# Side-chain changes in a minibinder against an HD domain protein

The binder covered a surface of an Actinomycetota HD domain-containing protein where helices and loops presented leucines and valines, bordered by arginines and histidines.

Target sequence: MTAVAVTSHPVIEVVLSRHRAALGADETTYRHHVYRCANYQSALLGADLPDAAALAWAVHDLGIWTAGTFDYLAPSAALVDGFAAELGIAEPDLARTMVFDHHGVRPRADRLVETFRIADRVDVSHGLLRSGLDAAFVRAVVERFPYRGFHRFLVRSAVRHGVRHPVRPLPMLRW

Starting binder: SDDEGDELIDEIVEFVKEASKDEENFVANVLALGRLVEKLSDEVRDRLKDRLAEEDFDENNPYLIFYLIVINSFRED

The predicted pose of the binder on its target:
């Protein structure tokens, strides 16, 4: 069984600390989602998480809170460059691509982009889609970083958005 | 009983498959599914999750994935 390797990441902590007020009551829910996904991606890679991926995880859904919209991909990706410059993180284009494509319907060619997409899908699906991750490992990650209402938050957000925008109820999907 | 729970599970699996083809009624389908799952005992919900893990779903259907989220949202601690 692979150990839960990512329990505190300096890039993730800088970004989350900076956005504590915006996240408000959702801070722990989002923090846990970020760390679960970081662990899933690291396991899919079979390697330490690159700083560009850690940055991408930290910002990837922040547009929900910073821009107040369930159409959050662009506002989230917009946060990458400032933090990449501040923290000296290479490959900001790749981090933005990870954010833009993480709800992509089809597989991506770049290994970091694809493992990022798959890791988010593992977490969003409540672990039903494990994509080759060991079930015991996923349980260990969730035990360390409990969901804290993440899926209920997603359901409420999608229903609220879908009532107002019935033609495109899941606006973050990329084909 | 096991038979009644299994019938409910079959109904929910069929609902999810049909609802995933019905994008225009996404919100209504989310709410209807939530009501079906809300009535299940914890034991039947666990069996439903086991059944869903073995179903041959189109993993590239994003509405299907969202319905799986709905089912599992009743179990978050």
């Amino acid at each position: 069984m692979t150990a839960v390797a990512v329990t505190s990441h300096p890039v993730i902590e800088v970004v989350l600390s900076r956005h504590r007020a915006a996240l408000g009551a959702d801070e722990t829910t989002y923090r846990h989602h970020v760390y679960r996904c970081a662990n899933y991606q690291s396991a899919l890679l079979g390697a330490d998480l690159p700083d560009a991926a850690a940055l991408a995880w930290a910002v990837h859904d922040l547009g929900i809170w910073t821009a107040g919209t369930f159409d959050y991909l662009a506002p989230s990706a917009a946060l990458v460059d400032g933090f990449a410059a501040e923290l000296g993180i290479a490959e900001p284009d790749l981090a933005r691509t990870m954010v833009f494509d993480h709800h992509g319907v089809r597989p991506r060619a770049d290994r970091l982009v694809e493992t990022f997409r798959i890791a988010d899908r593992v977490d969003v699906s409540h672990g039903l889609l494990r994509s080759g991750l060991d079930a015991a490992f996923v349980r260990a990650v969730v035990e360390r970083f409990p969901y804290r209402g993440f899926h209920r938050f997603l359901v409420r957000s999608a229903v609220r958005h879908g009532v107002r925008h019935p033609v495109r109820p899941l606006p973050m999907l990329r084909w | 009983s096991d038979d009644e729970g299994d019938e409910l599970i079959d109904e929910i699996v069929e609902f999810v498959k049909e609802a995933s083809k019905d994008e225009e009624n996404f919100v209504a389908n989310v709410l209807a599914l939530g009501r079906l799952v809300e009535k299940l005992s914890d034991e039947v919900r666990d069996r439903l999750k086991d059944r869903l893990a073995e179903e041959d779903f189109d993993e590239n259907n994003p509405y299907l994935i969202f319905y799986l989220i709905v089912i599992n949202s009743f179990r978050e601690d």

All structures and outcomes described here were predicted computationally and have not been verified by experiment.

The binder had 77 residues, and every residue numbered above 100 in this text belongs to the target. Binder helix 4 laid Pro62, Ile65, Phe66 and Ile69 along the surface, while Phe26 and Val27 of helix 2 met the target around Gly162, Pro169 and Leu170. Each variant was made from and compared with the reference, the best design up to that point.

## The hydrophobic patch and flanking loops

F26A with F66M ranked far lower than the starting design. Phe26 had rested on Pro169 and Leu170, and Phe66 on Leu154, Val155, Ala158 and Leu170. The variant could not be placed reliably, possibly because losing both rings removed too much nonpolar surface.

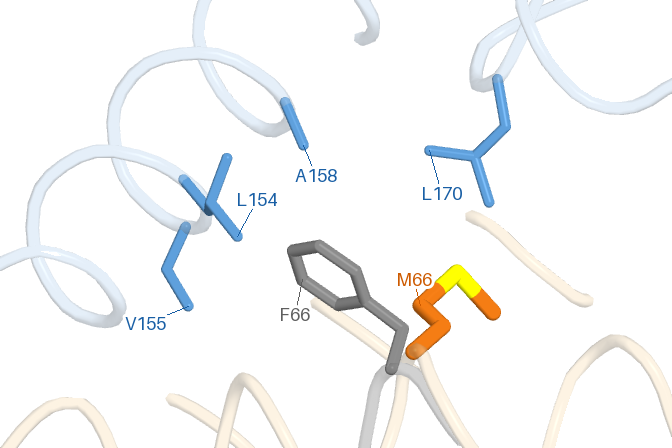
F66M is shown with target Leu154, Val155, Ala158 and Leu170, the old side chain in gray, the new in orange and the target in blue. These views use one predicted model apiece and draw its polar contacts as dashes; some don't hold up in repeat predictions, and the text doesn't count them.

The loop changes N60I and E76N were predicted to destabilize the complex greatly. Asn60 had only grazed Val105 and Arg121, and Glu76 had no lasting partner, so the contacts did not explain why a defined binding mode was lost.

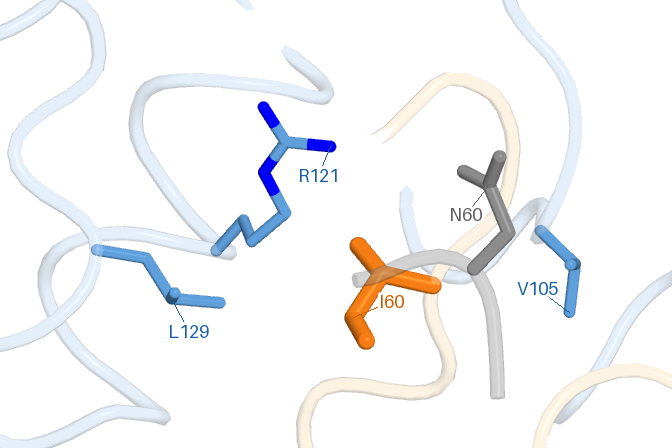
N60I is shown with target Val105, Arg121 and Leu129.

N72S in helix 4 with E76D in the tail ranked far higher and became the reference. Ser72 kept the contact with His126 and added His151. Unlike the glutamate, Asp76 hydrogen-bonded to the backbone from Gly149 to Arg152 and to the His151 side chain. Its short carboxylate plausibly capped the start of that target helix, although neither change was tested alone. Elsewhere, Leu31 reached Val159, Val70 reached Val155, and Lys49 bonded to His126.

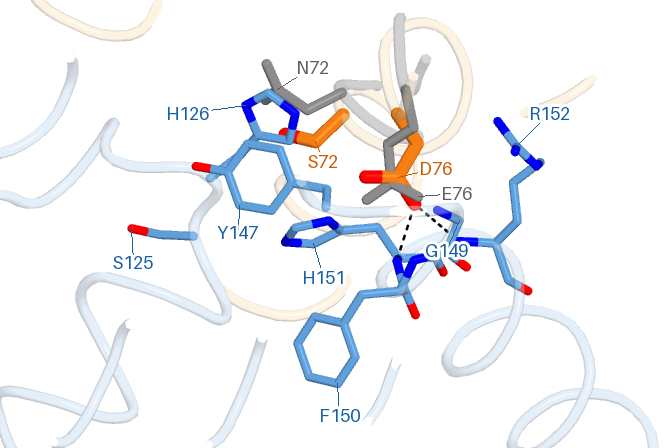
E76D and N72S are shown with target His126 and Gly149 through Arg152.

## Helix 2 and the C-terminal tail

Combining F26A with R75N lowered the ranking. Asn75 preserved the tail's backbone bond to His126, but Ala26 lost Pro169 and Leu170, and Val27 and Leu31 also left the target. Loosening of helix 2 seemed the likelier cause, outweighing new contacts at Glu59 and Tyr63.

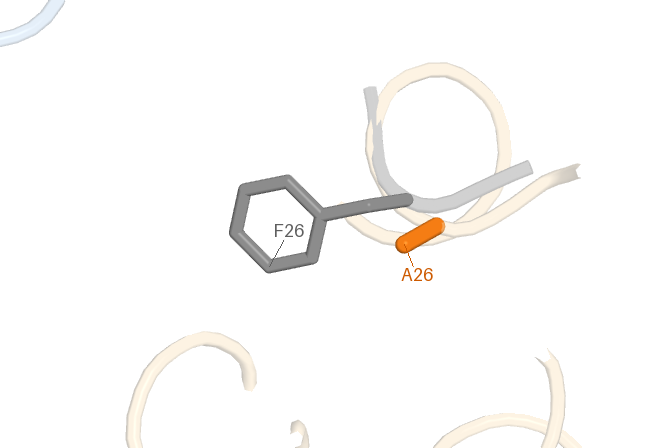
F26A is shown with the old binder laid onto the new pose and no target residue near enough to draw.

S73L and D76E together ranked far lower. Ser73, in helix 4, had sat against His151 and Arg152, beside the Asp76 hydrogen bonds. No dependable pose emerged, suggesting that the longer side chains fitted this corner poorly.

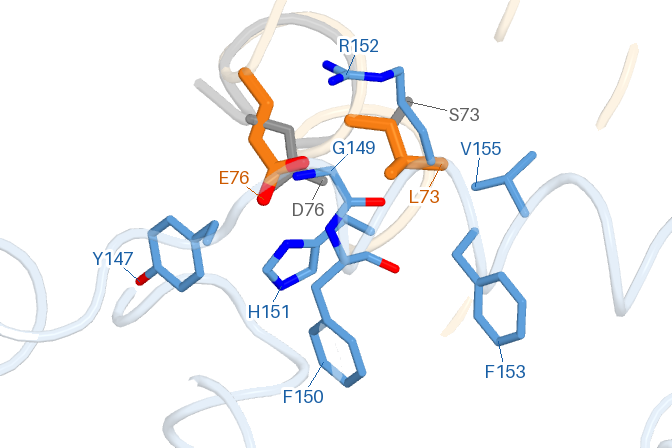
D76E and S73L are laid onto the earlier pose beside target Gly149 through Phe153.

E59K with S73A left the ranking essentially unchanged, and the reference was retained. Ala73 kept the serine's contacts with His151 and Arg152, while loop residue Lys59 still touched Leu129 and bonded to Arg121. The hydrogen bonds at both positions used the binder backbone, which probably explained why a charge reversal and a lost hydroxyl were tolerated.

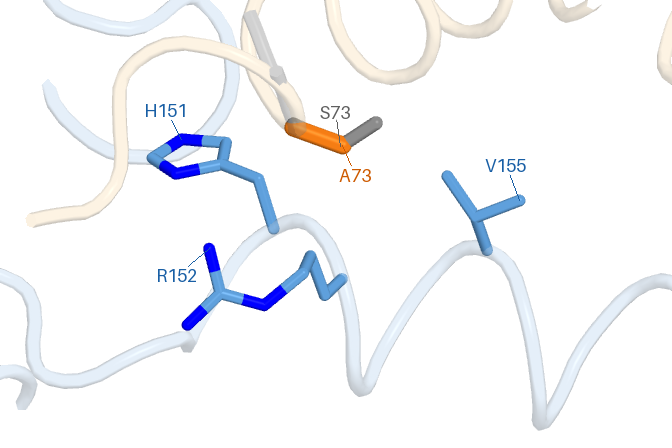
S73A is shown with target His151, Arg152 and Val155.

A large destabilization was predicted for V27E with D77N. Glu27 gave up the valine's contact with Gly162, and Leu31, Tyr63 and Phe66 each lost nonpolar packing. Tail residue 77 was peripheral before and after, so a charge facing the hydrophobic patch was the more plausible problem.

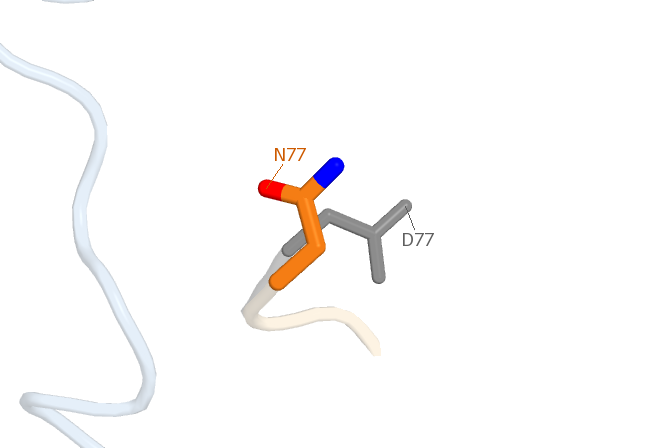
D77N is shown with no target residue near enough to draw.

S73K paired with D76E also ranked far lower. The contacts of Ser73 and Asp76 around His151 and Arg152 gave way to an uncertain placement. Lysine may have been repelled by Arg152, although the glutamate shared with the S73L variant could have contributed to both results.

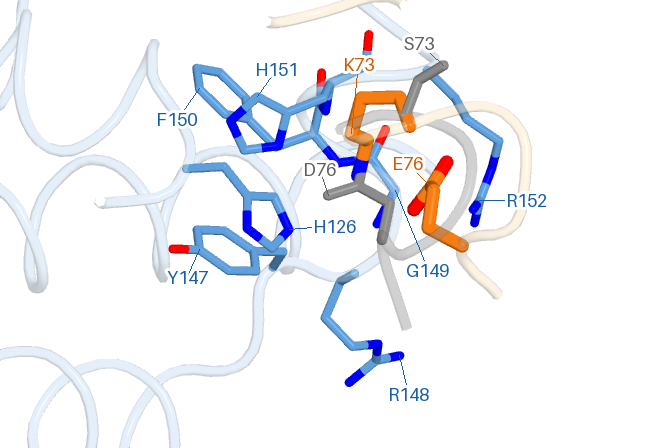
D76E and S73K are laid onto the earlier pose beside target His126 and Tyr147 through Arg152.

With V27P and V70A, the ranking fell sharply. The valines had touched Gly162 and Val155, respectively, and no reliable complex was modelled without them. Proline may have distorted helix 2, while alanine offered less nonpolar bulk on helix 4.

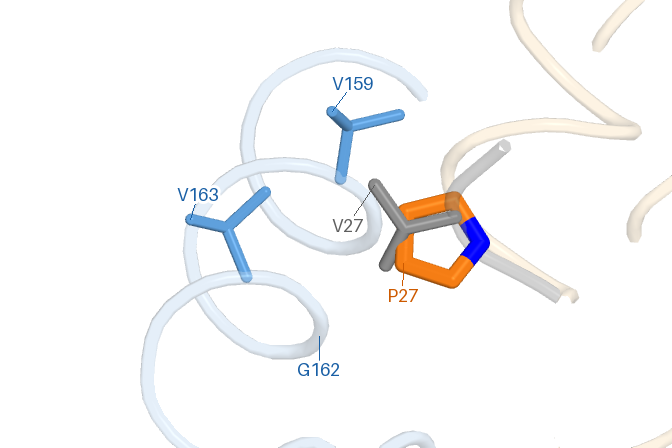
V27P is shown with target Val159, Gly162 and Val163.

F26I with D76N ranked about level with the reference and was not carried forward. Ile26 only brushed Leu170, and Asn76 lost the aspartate's hydrogen bonds. New contacts from Glu59 to Ser131 and from Tyr63 to Trp175 may have compensated. In this combination, neither Phe26 nor Asp76 was indispensable.

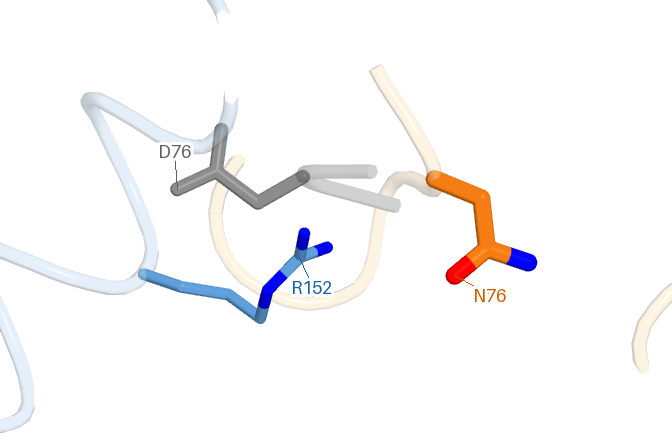
D76N is shown near target Arg152, with the old binder laid onto the new pose.

## Helix 4 along target Val124

I69T in helix 4 and R75D in the tail were predicted to stabilize the complex, and both were kept. Ile69 had made nonpolar contact with Val124, His151 and Leu154. Thr69 still touched His151 and Leu154 but hydrogen-bonded to the Val124 backbone, as the isoleucine side chain could not. Asp75 retained the backbone bond to His126, and its negative charge may have suited the arginine-rich surroundings.

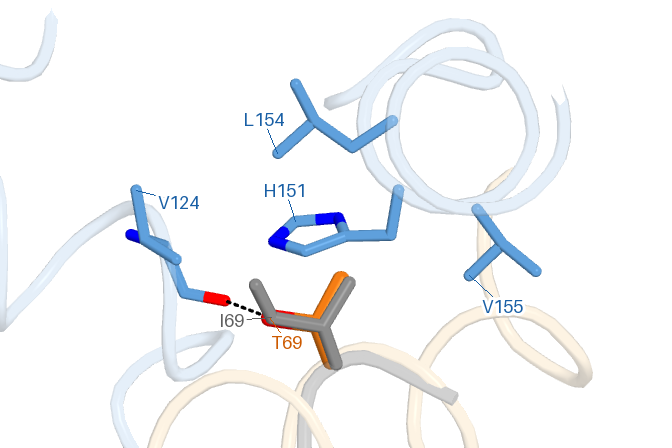
I69T is shown with target Val124, His151, Leu154 and Val155.

V27I with I65T ranked higher and became the reference. The larger Ile27 reached Pro169 as well as Gly162, plausibly improving the fit of helix 2. Thr65 stayed against Val124 but no longer leaned on Arg121. Hydrogen bonds also appeared from Glu59 to Ser131 and between the Asp77 and Tyr147 backbones, and the gain could not be assigned to either change.

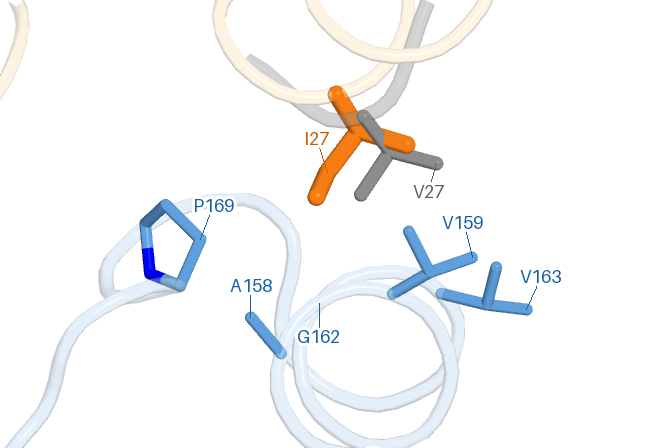
V27I is shown with target Val159, Gly162 and Pro169.

E43D with the reversion T69I ranked lower. Position 43, in helix 3, had no persistent target contact in either form. Ile69 restored packing against Val124 but forfeited the hydrogen bond, and Thr65 lost its own contact there. This supported a role for the Thr69 hydroxyl, although an indirect effect of E43D remained possible.

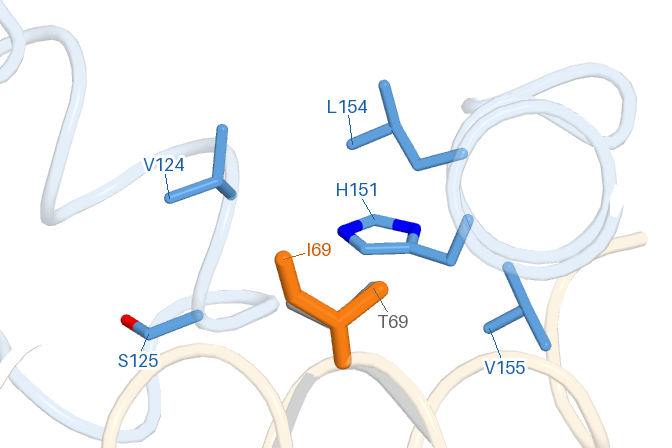
T69I is shown with target Val124, His151 and Leu154.

## The interface rim

F26W and V30L, both in helix 2, were predicted to be strongly destabilizing. Trp26 kept Pro169 but lost Leu170, while residue 30 stayed at the fringe of Val155 and Val159. Added bulk may have hindered seating of the helix, but these modest contact differences did not account for so large a drop.

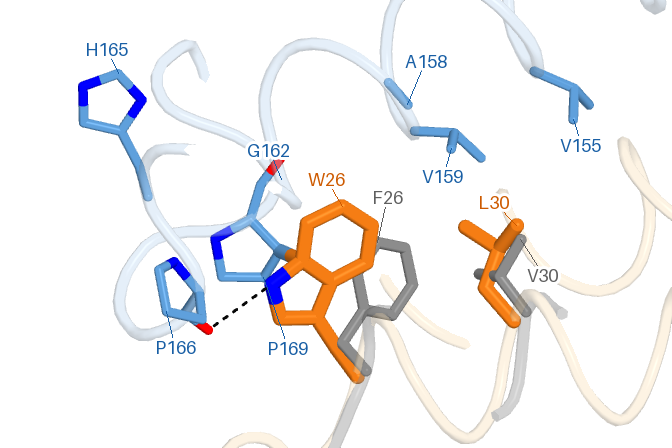
F26W and V30L are shown with target Val155, Val159 and Pro169.

The variant carrying F26N and A53L ranked below the reference. Leu53 gained a contact from helix 3 to Leu128, but Asn26 only skimmed Pro169 and Leu170. A small polar amide was probably a poor substitute for the ring on this nonpolar ledge.

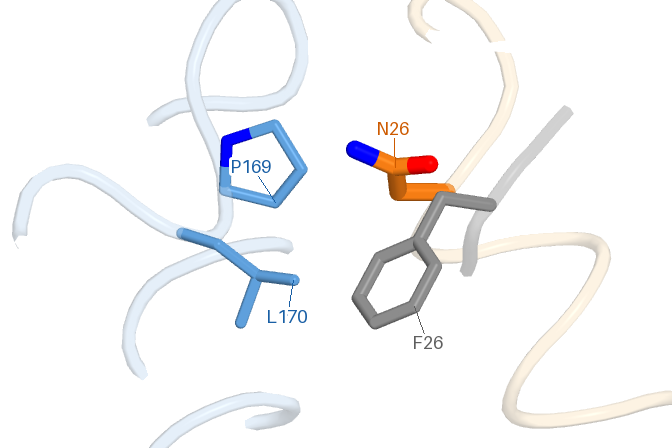
F26N is shown with target Pro169 and Leu170.

E59D with L68Y was predicted to destabilize the complex. The shorter Asp59 lacked the salt bridge to Arg121 and the hydrogen bond to Ser131 that Glu59 made in this reference. Tyr68 kept the leucine's helix 4 contacts with Ser125, Leu128 and Leu129, but Leu52, Val70 and Asp77 lost contacts. Either reduced reach or added bulk could have been responsible.

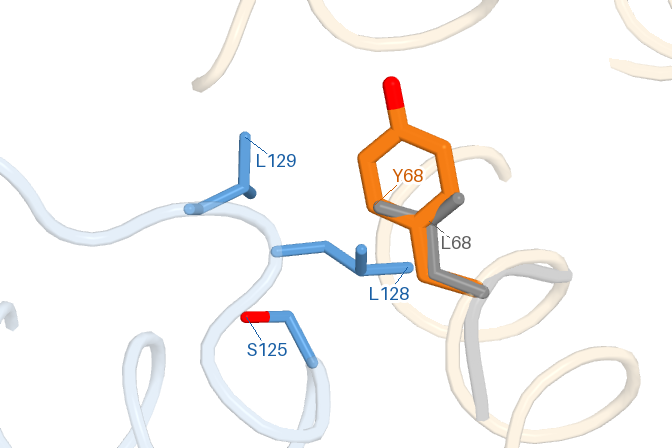
L68Y is shown with target Ser125, Leu128 and Leu129.

P62A together with D77E ranked lower. Glu77 preserved the backbone bonds to Tyr147 and Arg148, whereas Ala62 kept Leu173 but lost Val105. The proline ring may have served both to fill that space and to shape the start of helix 4.

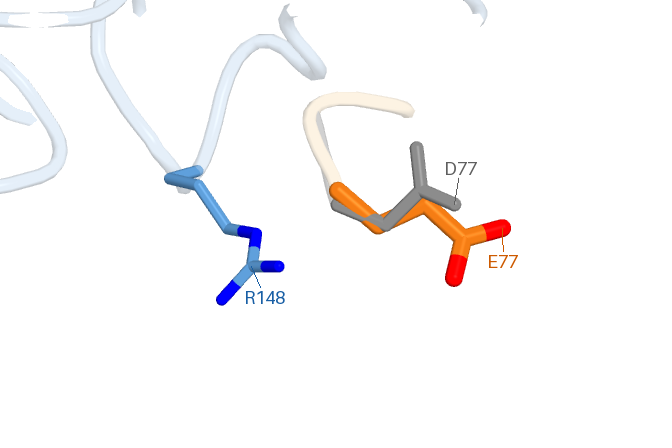
D77E is shown with target Arg148.

## The whole interface

The best design carried V27I, I65T, I69T, N72S, R75D and E76D. It ranked far higher than the starting design, and its interface was modelled with confidence.

Final binder: SDDEGDELIDEIVEFVKEASKDEENFIANVLALGRLVEKLSDEVRDRLKDRLAEEDFDENNPYLTFYLTVISSFDDD

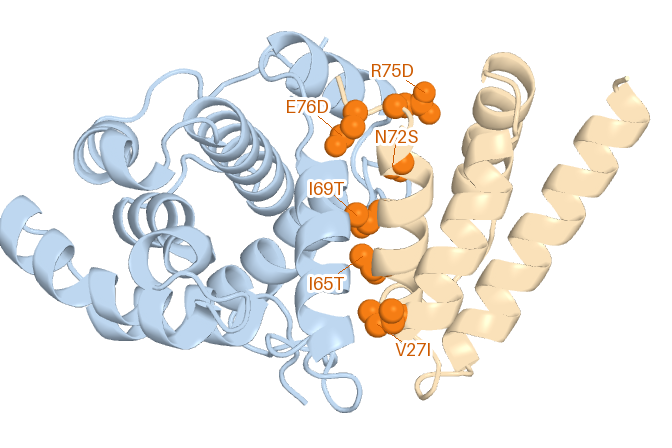
The final complex is shown with the target in pale blue, the binder in pale orange and side chains that differ from the start as orange spheres.

The predictions favored a nonpolar center, with binder Phe66 and Val70 around target Val155, flanked by Pro62 near Val105 and Leu68 against Leu128 and Leu129. On helix 2, they favored hydrophobic Phe26 and Ile27 near Pro169. Short polar side chains suited the target's accessible backbone and basic border: Thr69 at Val124, Ser72 and Asp75 at His126, and Asp76 at Gly149 through Arg152. Glu59 had the reach for Arg121 and Ser131, and position 73 accepted serine or alanine.

Because changes came in pairs, single-position preferences remained inferences. The predictions disfavored variants with alanine, asparagine or tryptophan at binder position 26, glutamate or proline at 27, or a long side chain at 73 combined with glutamate at 76.